The target was an ADF-H (actin-depolymerizing factor homology) domain-containing protein from Blastocladiales, or possibly one domain of it. Its site combined a helical stretch, a loop running into a strand, and the N-terminus.

Target sequence: MSATISPDVLPLLKKFRFRREKNVAALILKIDVQNLTIEHDTTLDDATLEDISDELPDSAPRYVLLSYVLELNDGRVTYPLVLMFYSPEAARPDWKMIYSASIATVADAAGTRGKMLELRDAEDLTDEWVRGELHGSH

Starting nanobody (VHH): EVQLVESGGGLVQPGGSLRLSCVGSGRTSDIILMGWYRQAPGQEPEFLARILLLGEIFYADSVKGRFTISRDLAKSTVYLQMDYLKPEDTAVYYCNAFLGKASKLAWGQGTQVTVSS

Co-folded model of the target and the binder:
């Protein structure tokens, strides 16, 4: 038995993964460290990155599943689904370790592929930052 | 690999006390929390208490005020002090640990606690 996704989160992940809306949205998850379960924190629909940033606590980690609107260089618009690990400097180290140990479970359930983004300061969540990370300039 | 061994269970009269111990061995540096659960026959394990690496403690409401979790970090050992025991506390008591790199719970074999006249 390991950290498990709460049964009420699985339908939320499925609904979010198969969204058809062409807007920015976020599904924010947290860990109940008493019960070692991954729980829903909040969902934002048709939001700005600032709106999402405002929902992130100063001193606790979160998982953020971001549905983003990305304009490509050729003018096409895509809607990538990105998993972010929000791990603020002020969060307790043992909480950060619990979240780090559980991120693969979340990624598998969310169906995300490839790069996971790490966010250490909520104020760094900007369009410039997200676009830079998604273009893969690394 | 981490192994957990519980001890201290037994038969006690109602109103009595017991102190359980759980000793970890092996790759104990992988442990980021330890806790206690109990299971009566035919039931799901019930969470009782948890202590995190940096000392934060959680209790189930059903045992708050009667049970106390503590630890000895040098011995990789966690304790459960159980006071004012009742017949409904009769169960197998399990220690567990959440392992960071292994991303899973390790469980002990359990120790029987029986509260009866």
């Amino acid at each position: 038995m390991s950290a498990t996704i709460s049964p009420d989160v699985l339908p939320l992940l499925k609904k979010f993964r198969f969204r058809r809306e062409k807007n920015v949205a976020a599904l924010i998850l947290k860990i109940d460290v008493q019960n070692l379960t991954i729980e829903h924190d909040t969902t934002l629909d048709d939001a700005t990155l600032e709106d999402i940033s405002d929902e992130l606590p100063d001193s606790a980690p979160r998982y953020v599943l971001l549905s983003y609107v990305l304009e490509l260089n050729d003018g096409r618009v895509t809607y990538p689904l990105v998993l972010m690990f929000y791990s603020p400097e002020a969060a307790r180290p043992d909480w950060k370790m619990i979240y780090s140990a559980s991120i693969a479970t979340v990624a598998d359930a969310a169906g995300t592929r490839g790069k996971m983004l790490e966010l250490r300061d909520a104020e760094d969540l900007t369009d410039e930052w997200v676009r830079g990370e998604l273009h893969g300039s690394h | 690999e981490v192994q957990l061994v519980e001890s201290g269970g037994g038969l006690v009269q109602p109103g009595g006390s017991l102190r359980l111990s759980c000793v970890g061995s092996g790759r104990t540096s992988d442990i980021i929390l330890m806790g206690w659960y109990r299971q009566a026959p035919g039931q799901e394990p019930e969470f009782l208490a948890r202590i995190l690496l940096l000392g934060e403690i959680f209790y189930a409401d059903s045992v708050k005020g009667r049970f106390t979790i503590s630890r000895d970090l040098a011995k990789s050992t966690v304790y459960l002090q159980m006071d004012y025991l009742k017949p409904e506390d009769t169960a197998v008591y399990y220690c567990n640990a959440f392992l960071g790199k292994a991303s899973k719970l390790a469980w002990g074999q359990g120790t029987q606690v029986t509260v009866s006249s």

All structures and outcomes here came from computation, and none was measured in an experiment. Residues are numbered sequentially along each chain, not by an antibody scheme.

At the start, the binder's CDR1 residues I32 and L33 lay against target M97, I98 and L36. CDR2 covered target V33, Q34, L36 and the stretch around P93 to M97, while framework F47 rested on target Q34. CDR3 reached target M1, L36, I98 and A101. Each design was made from the best one so far, the baseline, and compared with it.

The first design carried E56Q in CDR2, where the glutamate had formed a salt bridge with target R92 and a hydrogen bond to target W95. It ranked better and became the baseline. Q56 kept the bond to W95 and packed against R92, suggesting that a neutral polar group was enough here and perhaps cost less to strip of water.

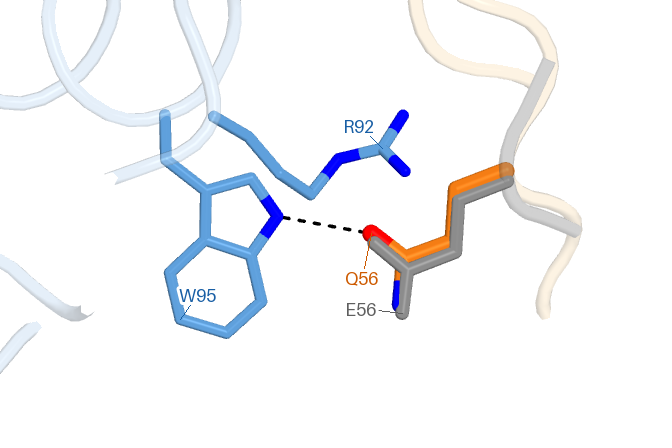
E56Q beside target R92 and W95, with the old side chain gray, the new one orange and target residues blue. Dashes in these pictures mark polar contacts in a single prediction; some don't hold up in repeat predictions, and the text doesn't count them.

Design 2 combined F98W and S103K in CDR3. In the baseline, F98 sat against target S2, I98 and A101, and S103 hydrogen-bonded to the backbone of A101. Computed binding went down sharply. The pose shifted: W98 spread onto target M1, A3 and L36, both new residues bonded to the M1 backbone, and binder L105 lost its own bond there. The added contacts may have come at the cost of a better arrangement, though neither replacement could be singled out.

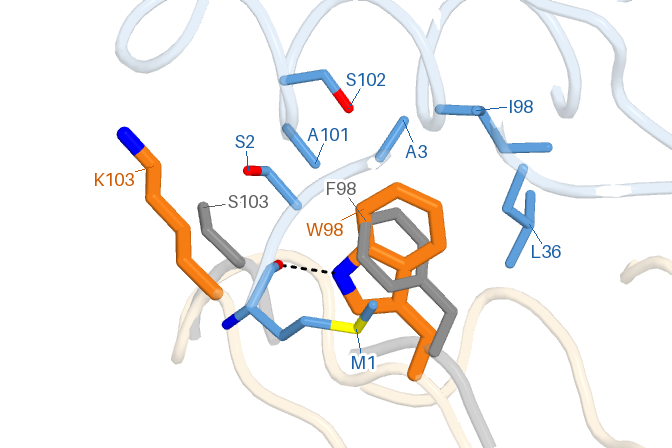
F98W and S103K with target M1, S2, A3, L36, I98 and A101.

Next came L54V with Y59Q in CDR2. L54 had lain against target P93 and D94, its backbone hydrogen-bonded to D94, while Y59 only grazed target Q34. The pair ranked far worse, and the binder could not be placed reliably. Valine's shorter, branched side chain may have fitted the helix poorly, but Y59Q could also have contributed.

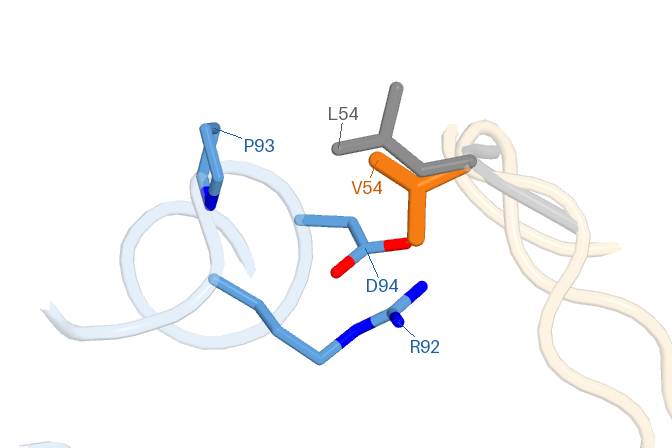
L54V laid onto the baseline pose near target R92, P93 and D94.

Design 4 paired R50K with F98L. In CDR2, R50 had hydrogen-bonded to the backbone of target Q34 and leaned on target L36; F98 contacted target S2, I98 and A101. The combination was predicted to weaken binding greatly, and no dependable pose emerged. Lysine may have lacked arginine's reach and bonding geometry, although this design did not separate the replacements.

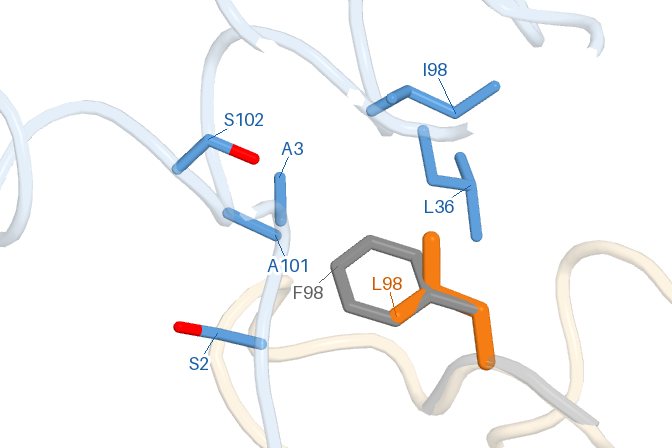
F98L on the baseline pose, with target S2, L36, I98 and A101.

S103G removed the CDR3 serine side chain that had bonded to the backbone of target A101. Computed binding was about unchanged, so the baseline stayed. G103 only brushed target S2, A3 and A101, while binder F98 and L105 gained packing against target L36, possibly offsetting the lost bond.

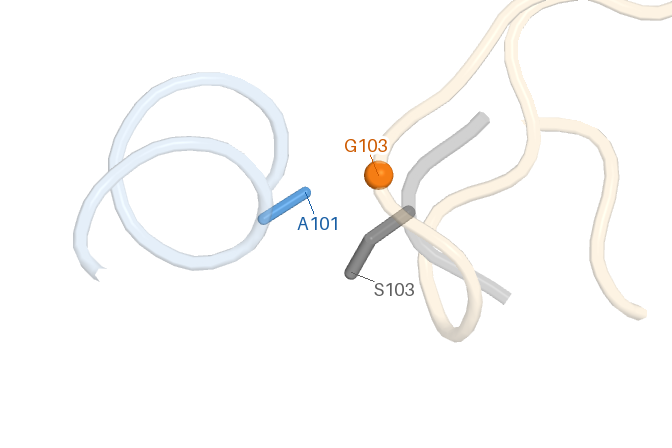
S103G beside target A101.

In design 6, L54R replaced the leucine that rested on target P93 and D94. It underperformed badly in silico, leaving no trustworthy pose. Although D94 offered an opposite charge, the position probably needed a nonpolar surface against the proline ring more than a flexible, charged chain.

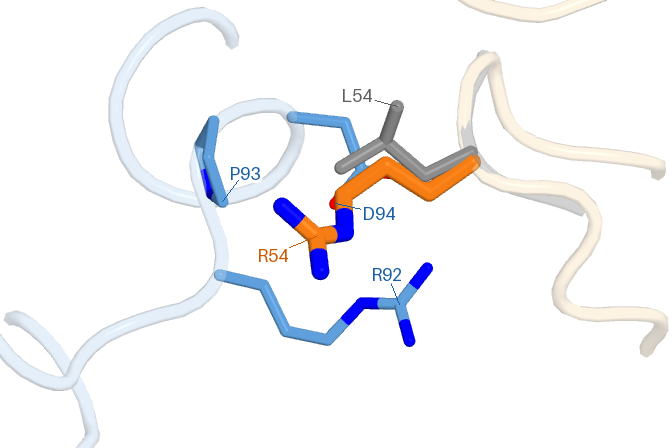
L54R overlaid on the baseline pose beside target R92, P93 and D94.

F98W was then tried alone, enlarging the ring that met target S2, I98 and A101. It was computed to be strongly unfavorable, and the binder's placement became uncertain. Tryptophan was thus harmful without S103K, plausibly because it was too bulky for the space between the target's helix and N-terminus.

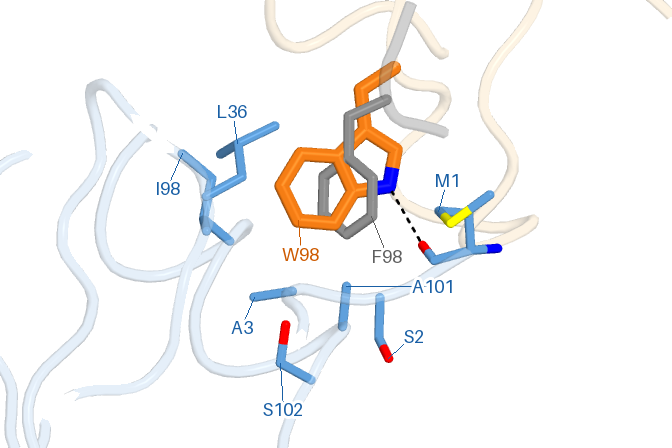
F98W among target M1, S2, L36, I98 and A101.

Design 8 joined Y59R in CDR2 with G100T in CDR3, at positions that had only skimmed target Q34 and A101, respectively. It ranked worse. R59 found no stable partner, and T100 made only glancing contact with target M97 and A101. Binder S103 gained a backbone bond to target S2 and binder L105 reached target L36, but binder F98 lost target I98. These mixed changes did not clearly explain the decline.

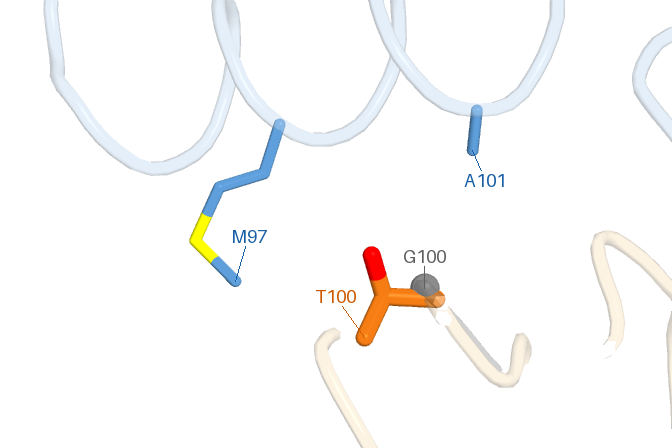
G100T near target M97 and A101.

L52F put an aromatic ring where a CDR2 leucine had nestled against target D94 and I98. Computed binding fell steeply, with no reliable pose to inspect. The larger, rigid side chain may have crowded the helix.

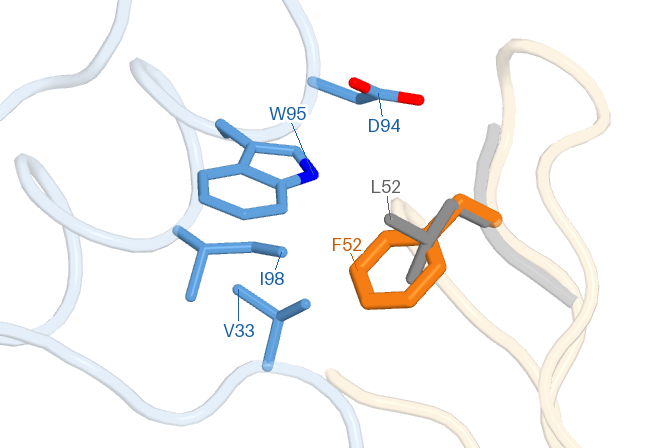
L52F on the baseline pose, with target V33, D94, W95 and I98.

Design 10 carried L105V in CDR3, where the leucine's backbone had hydrogen-bonded to that of target M1. It ranked far worse. V105 retained the bond, so the contacts did not account for the loss.

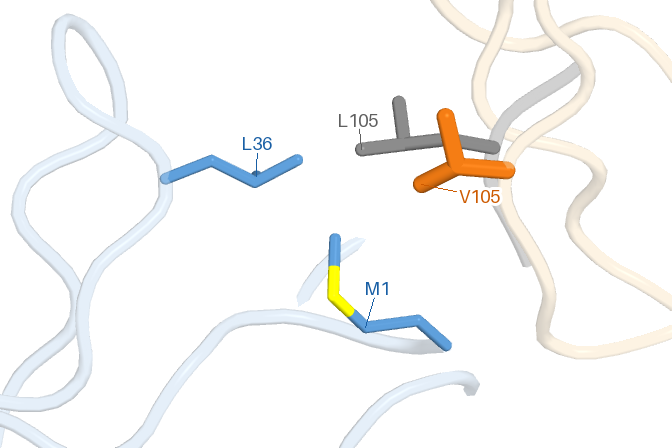
L105V with target M1 and L36.

L54E and F98Q together introduced polar groups where leucine had met target P93 and D94 and phenylalanine had met target S2, I98 and A101. The replacements were predicted to weaken binding severely and gave no credible pose. Repulsion from D94, loss of nonpolar packing, or both could have been responsible.

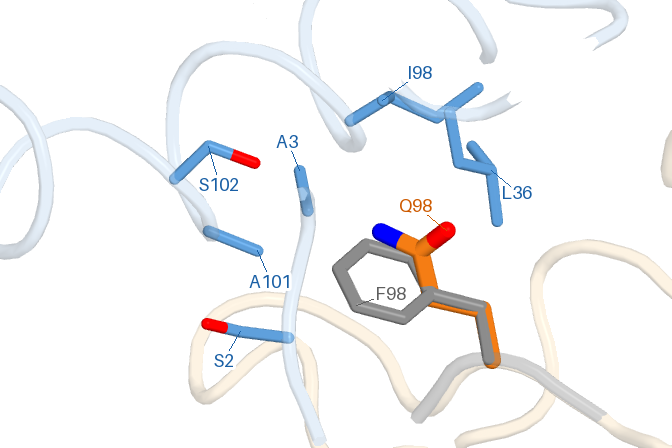
F98Q laid onto the baseline pose near target S2, L36, I98 and A101.

Design 12 tried L54Y, again at the leucine facing target P93 and D94. It ranked about level with the baseline and was not kept. Y54 preserved both the packing and the backbone bond to D94, and binder S103 gained a backbone bond to target S2. An aromatic face apparently served as well as leucine against the proline.

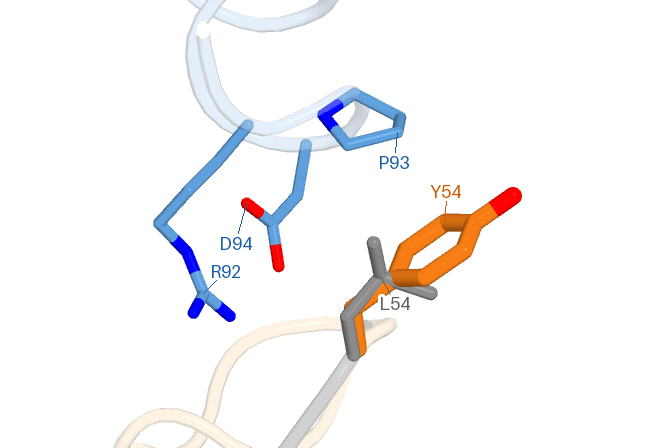
L54Y beside target R92, P93 and D94.

L33P altered the CDR1 leucine that bridged target L36 and I98. The replacement was computed to be highly unfavorable, and no settled pose was found. Proline has less reach and no backbone NH, so it may have both removed hydrophobic packing and distorted the local backbone.

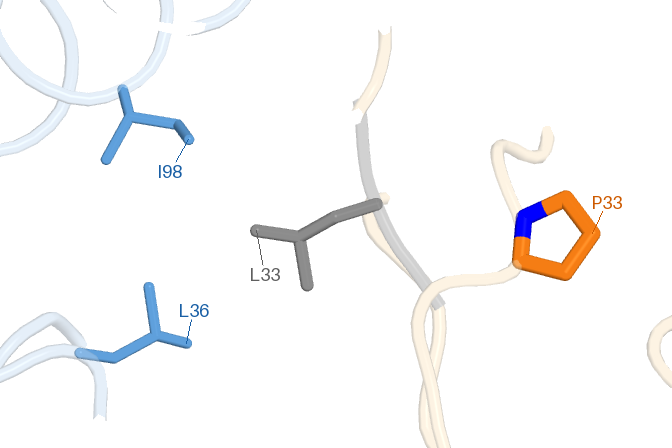
L33P overlaid on the baseline pose with target L36 and I98.

In design 14, F58W enlarged the CDR2 ring lying on target V33 and Q34. Computed binding went down by a wide margin, and the complex could not be modelled with confidence. The target loop may have left too little room for an indole.

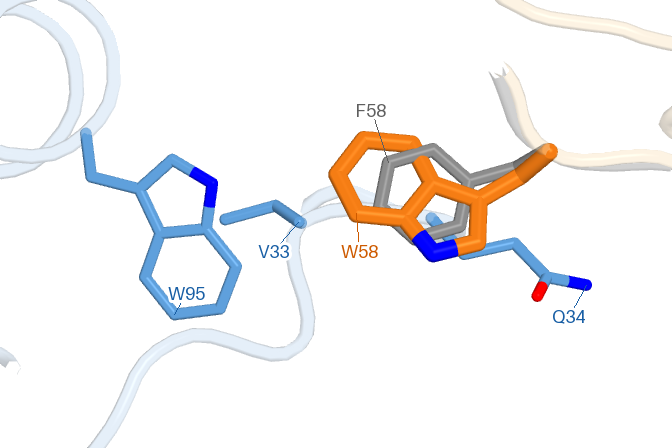
F58W on the baseline pose near target V33, Q34 and W95.

R50V exchanged the arginine that bonded to the target Q34 backbone and touched target L36. This design greatly underperformed in silico and lacked a dependable pose. Valine could not supply that side-chain hydrogen bond, and the result, like the one involving lysine, suggested a need for arginine's long, polar reach.

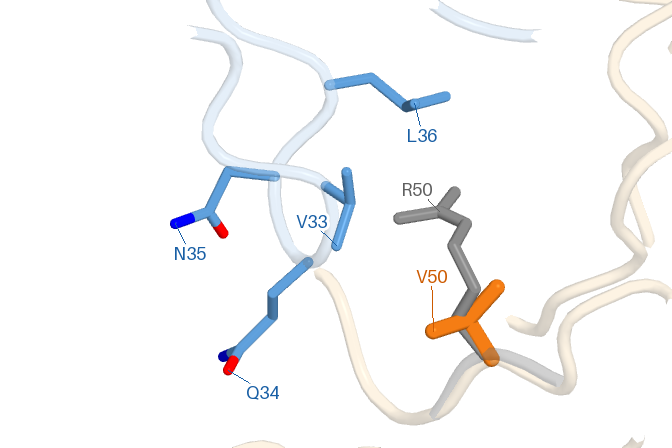
R50V laid onto the baseline pose beside target V33, Q34, N35 and L36.

Design 16 combined G100Y with S103G. G100 had scarcely reached target A101, and S103 had bonded to that residue's backbone. Computed binding went up, and both replacements joined E56Q in the baseline. Y100 lay against target M97 and A101 and hydrogen-bonded to target S100, while G103 made only light contacts. Binder L105 gained packing against target L36, and binder F98 lost target I98. Since S103G alone had been neutral, the gain probably came from tyrosine covering more of the helix, though glycine may have helped accommodate it.

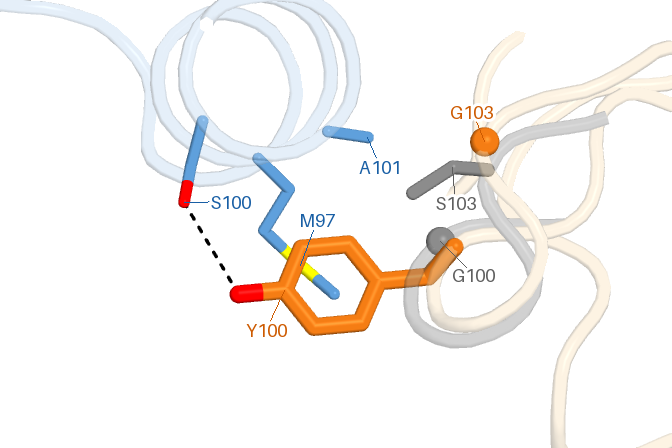
G100Y and S103G with target M97, S100 and A101.

F98L was applied to this baseline, in which the phenylalanine touched target S2 and A101. It was predicted to strengthen binding and was kept. L98 contacted S2 and restored packing against target I98, while binder Y100 lost its bond to target S100 and its contact with A101. The smaller side chain may have fitted more comfortably with tyrosine nearby. This also pointed to R50K as the problem in design 4, although the backgrounds differed.

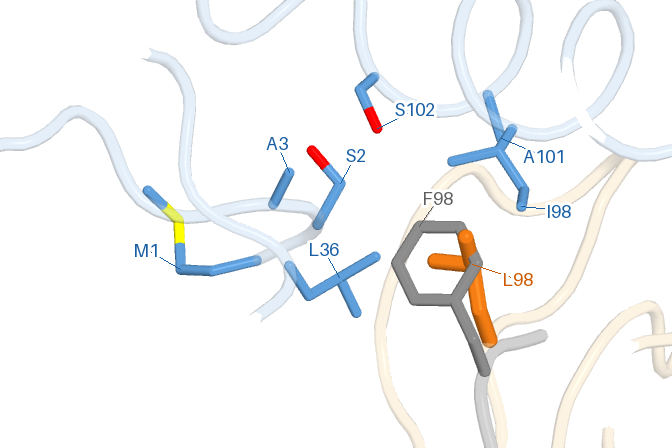
F98L among target S2, L36, I98 and A101.

The best design overall carried E56Q, F98L, G100Y and S103G. It ranked far better than the start, and its interface was predicted with confidence.

Final sequence: EVQLVESGGGLVQPGGSLRLSCVGSGRTSDIILMGWYRQAPGQEPEFLARILLLGQIFYADSVKGRFTISRDLAKSTVYLQMDYLKPEDTAVYYCNALLYKAGKLAWGQGTQVTVSS

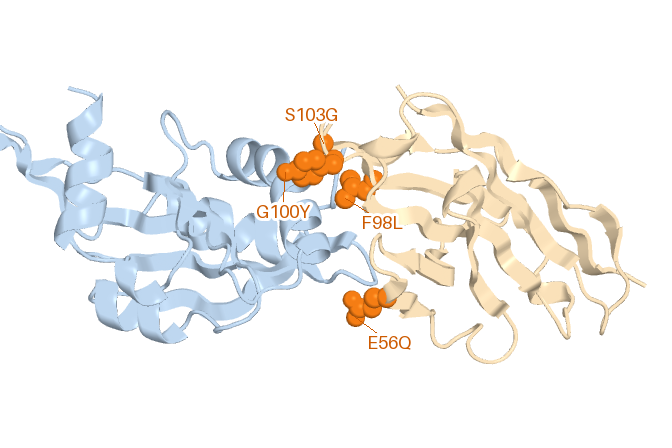
The final complex, with the target pale blue, the binder pale orange and side chains differing from the start as orange spheres.

Overall, the predictions favored closely fitted nonpolar coverage of the target's helix and neighboring strand. Binder I32, L33, L52 and L98 gathered around target I98, with L33 also reaching target L36, while binder I32, L53 and Y100 covered target M97. Against target P93 and D94, they favored leucine or tyrosine at binder position 54, and beside target R92 and W95, glutamine over glutamate at 56. The target loop around Q34 was best served by keeping binder R50 and F58, and target M1 by keeping binder L105. Serine at binder position 103 was dispensable.

The predictions argued against larger side chains in the binder at 52 (phenylalanine), 58 and 98 (tryptophan), and against proline at 33, arginine at 54 and valine at 50 or 105. Replacements that lost ground only in pairs, including R50K, L54V, L54E and F98Q, remained suspect but were not tested alone.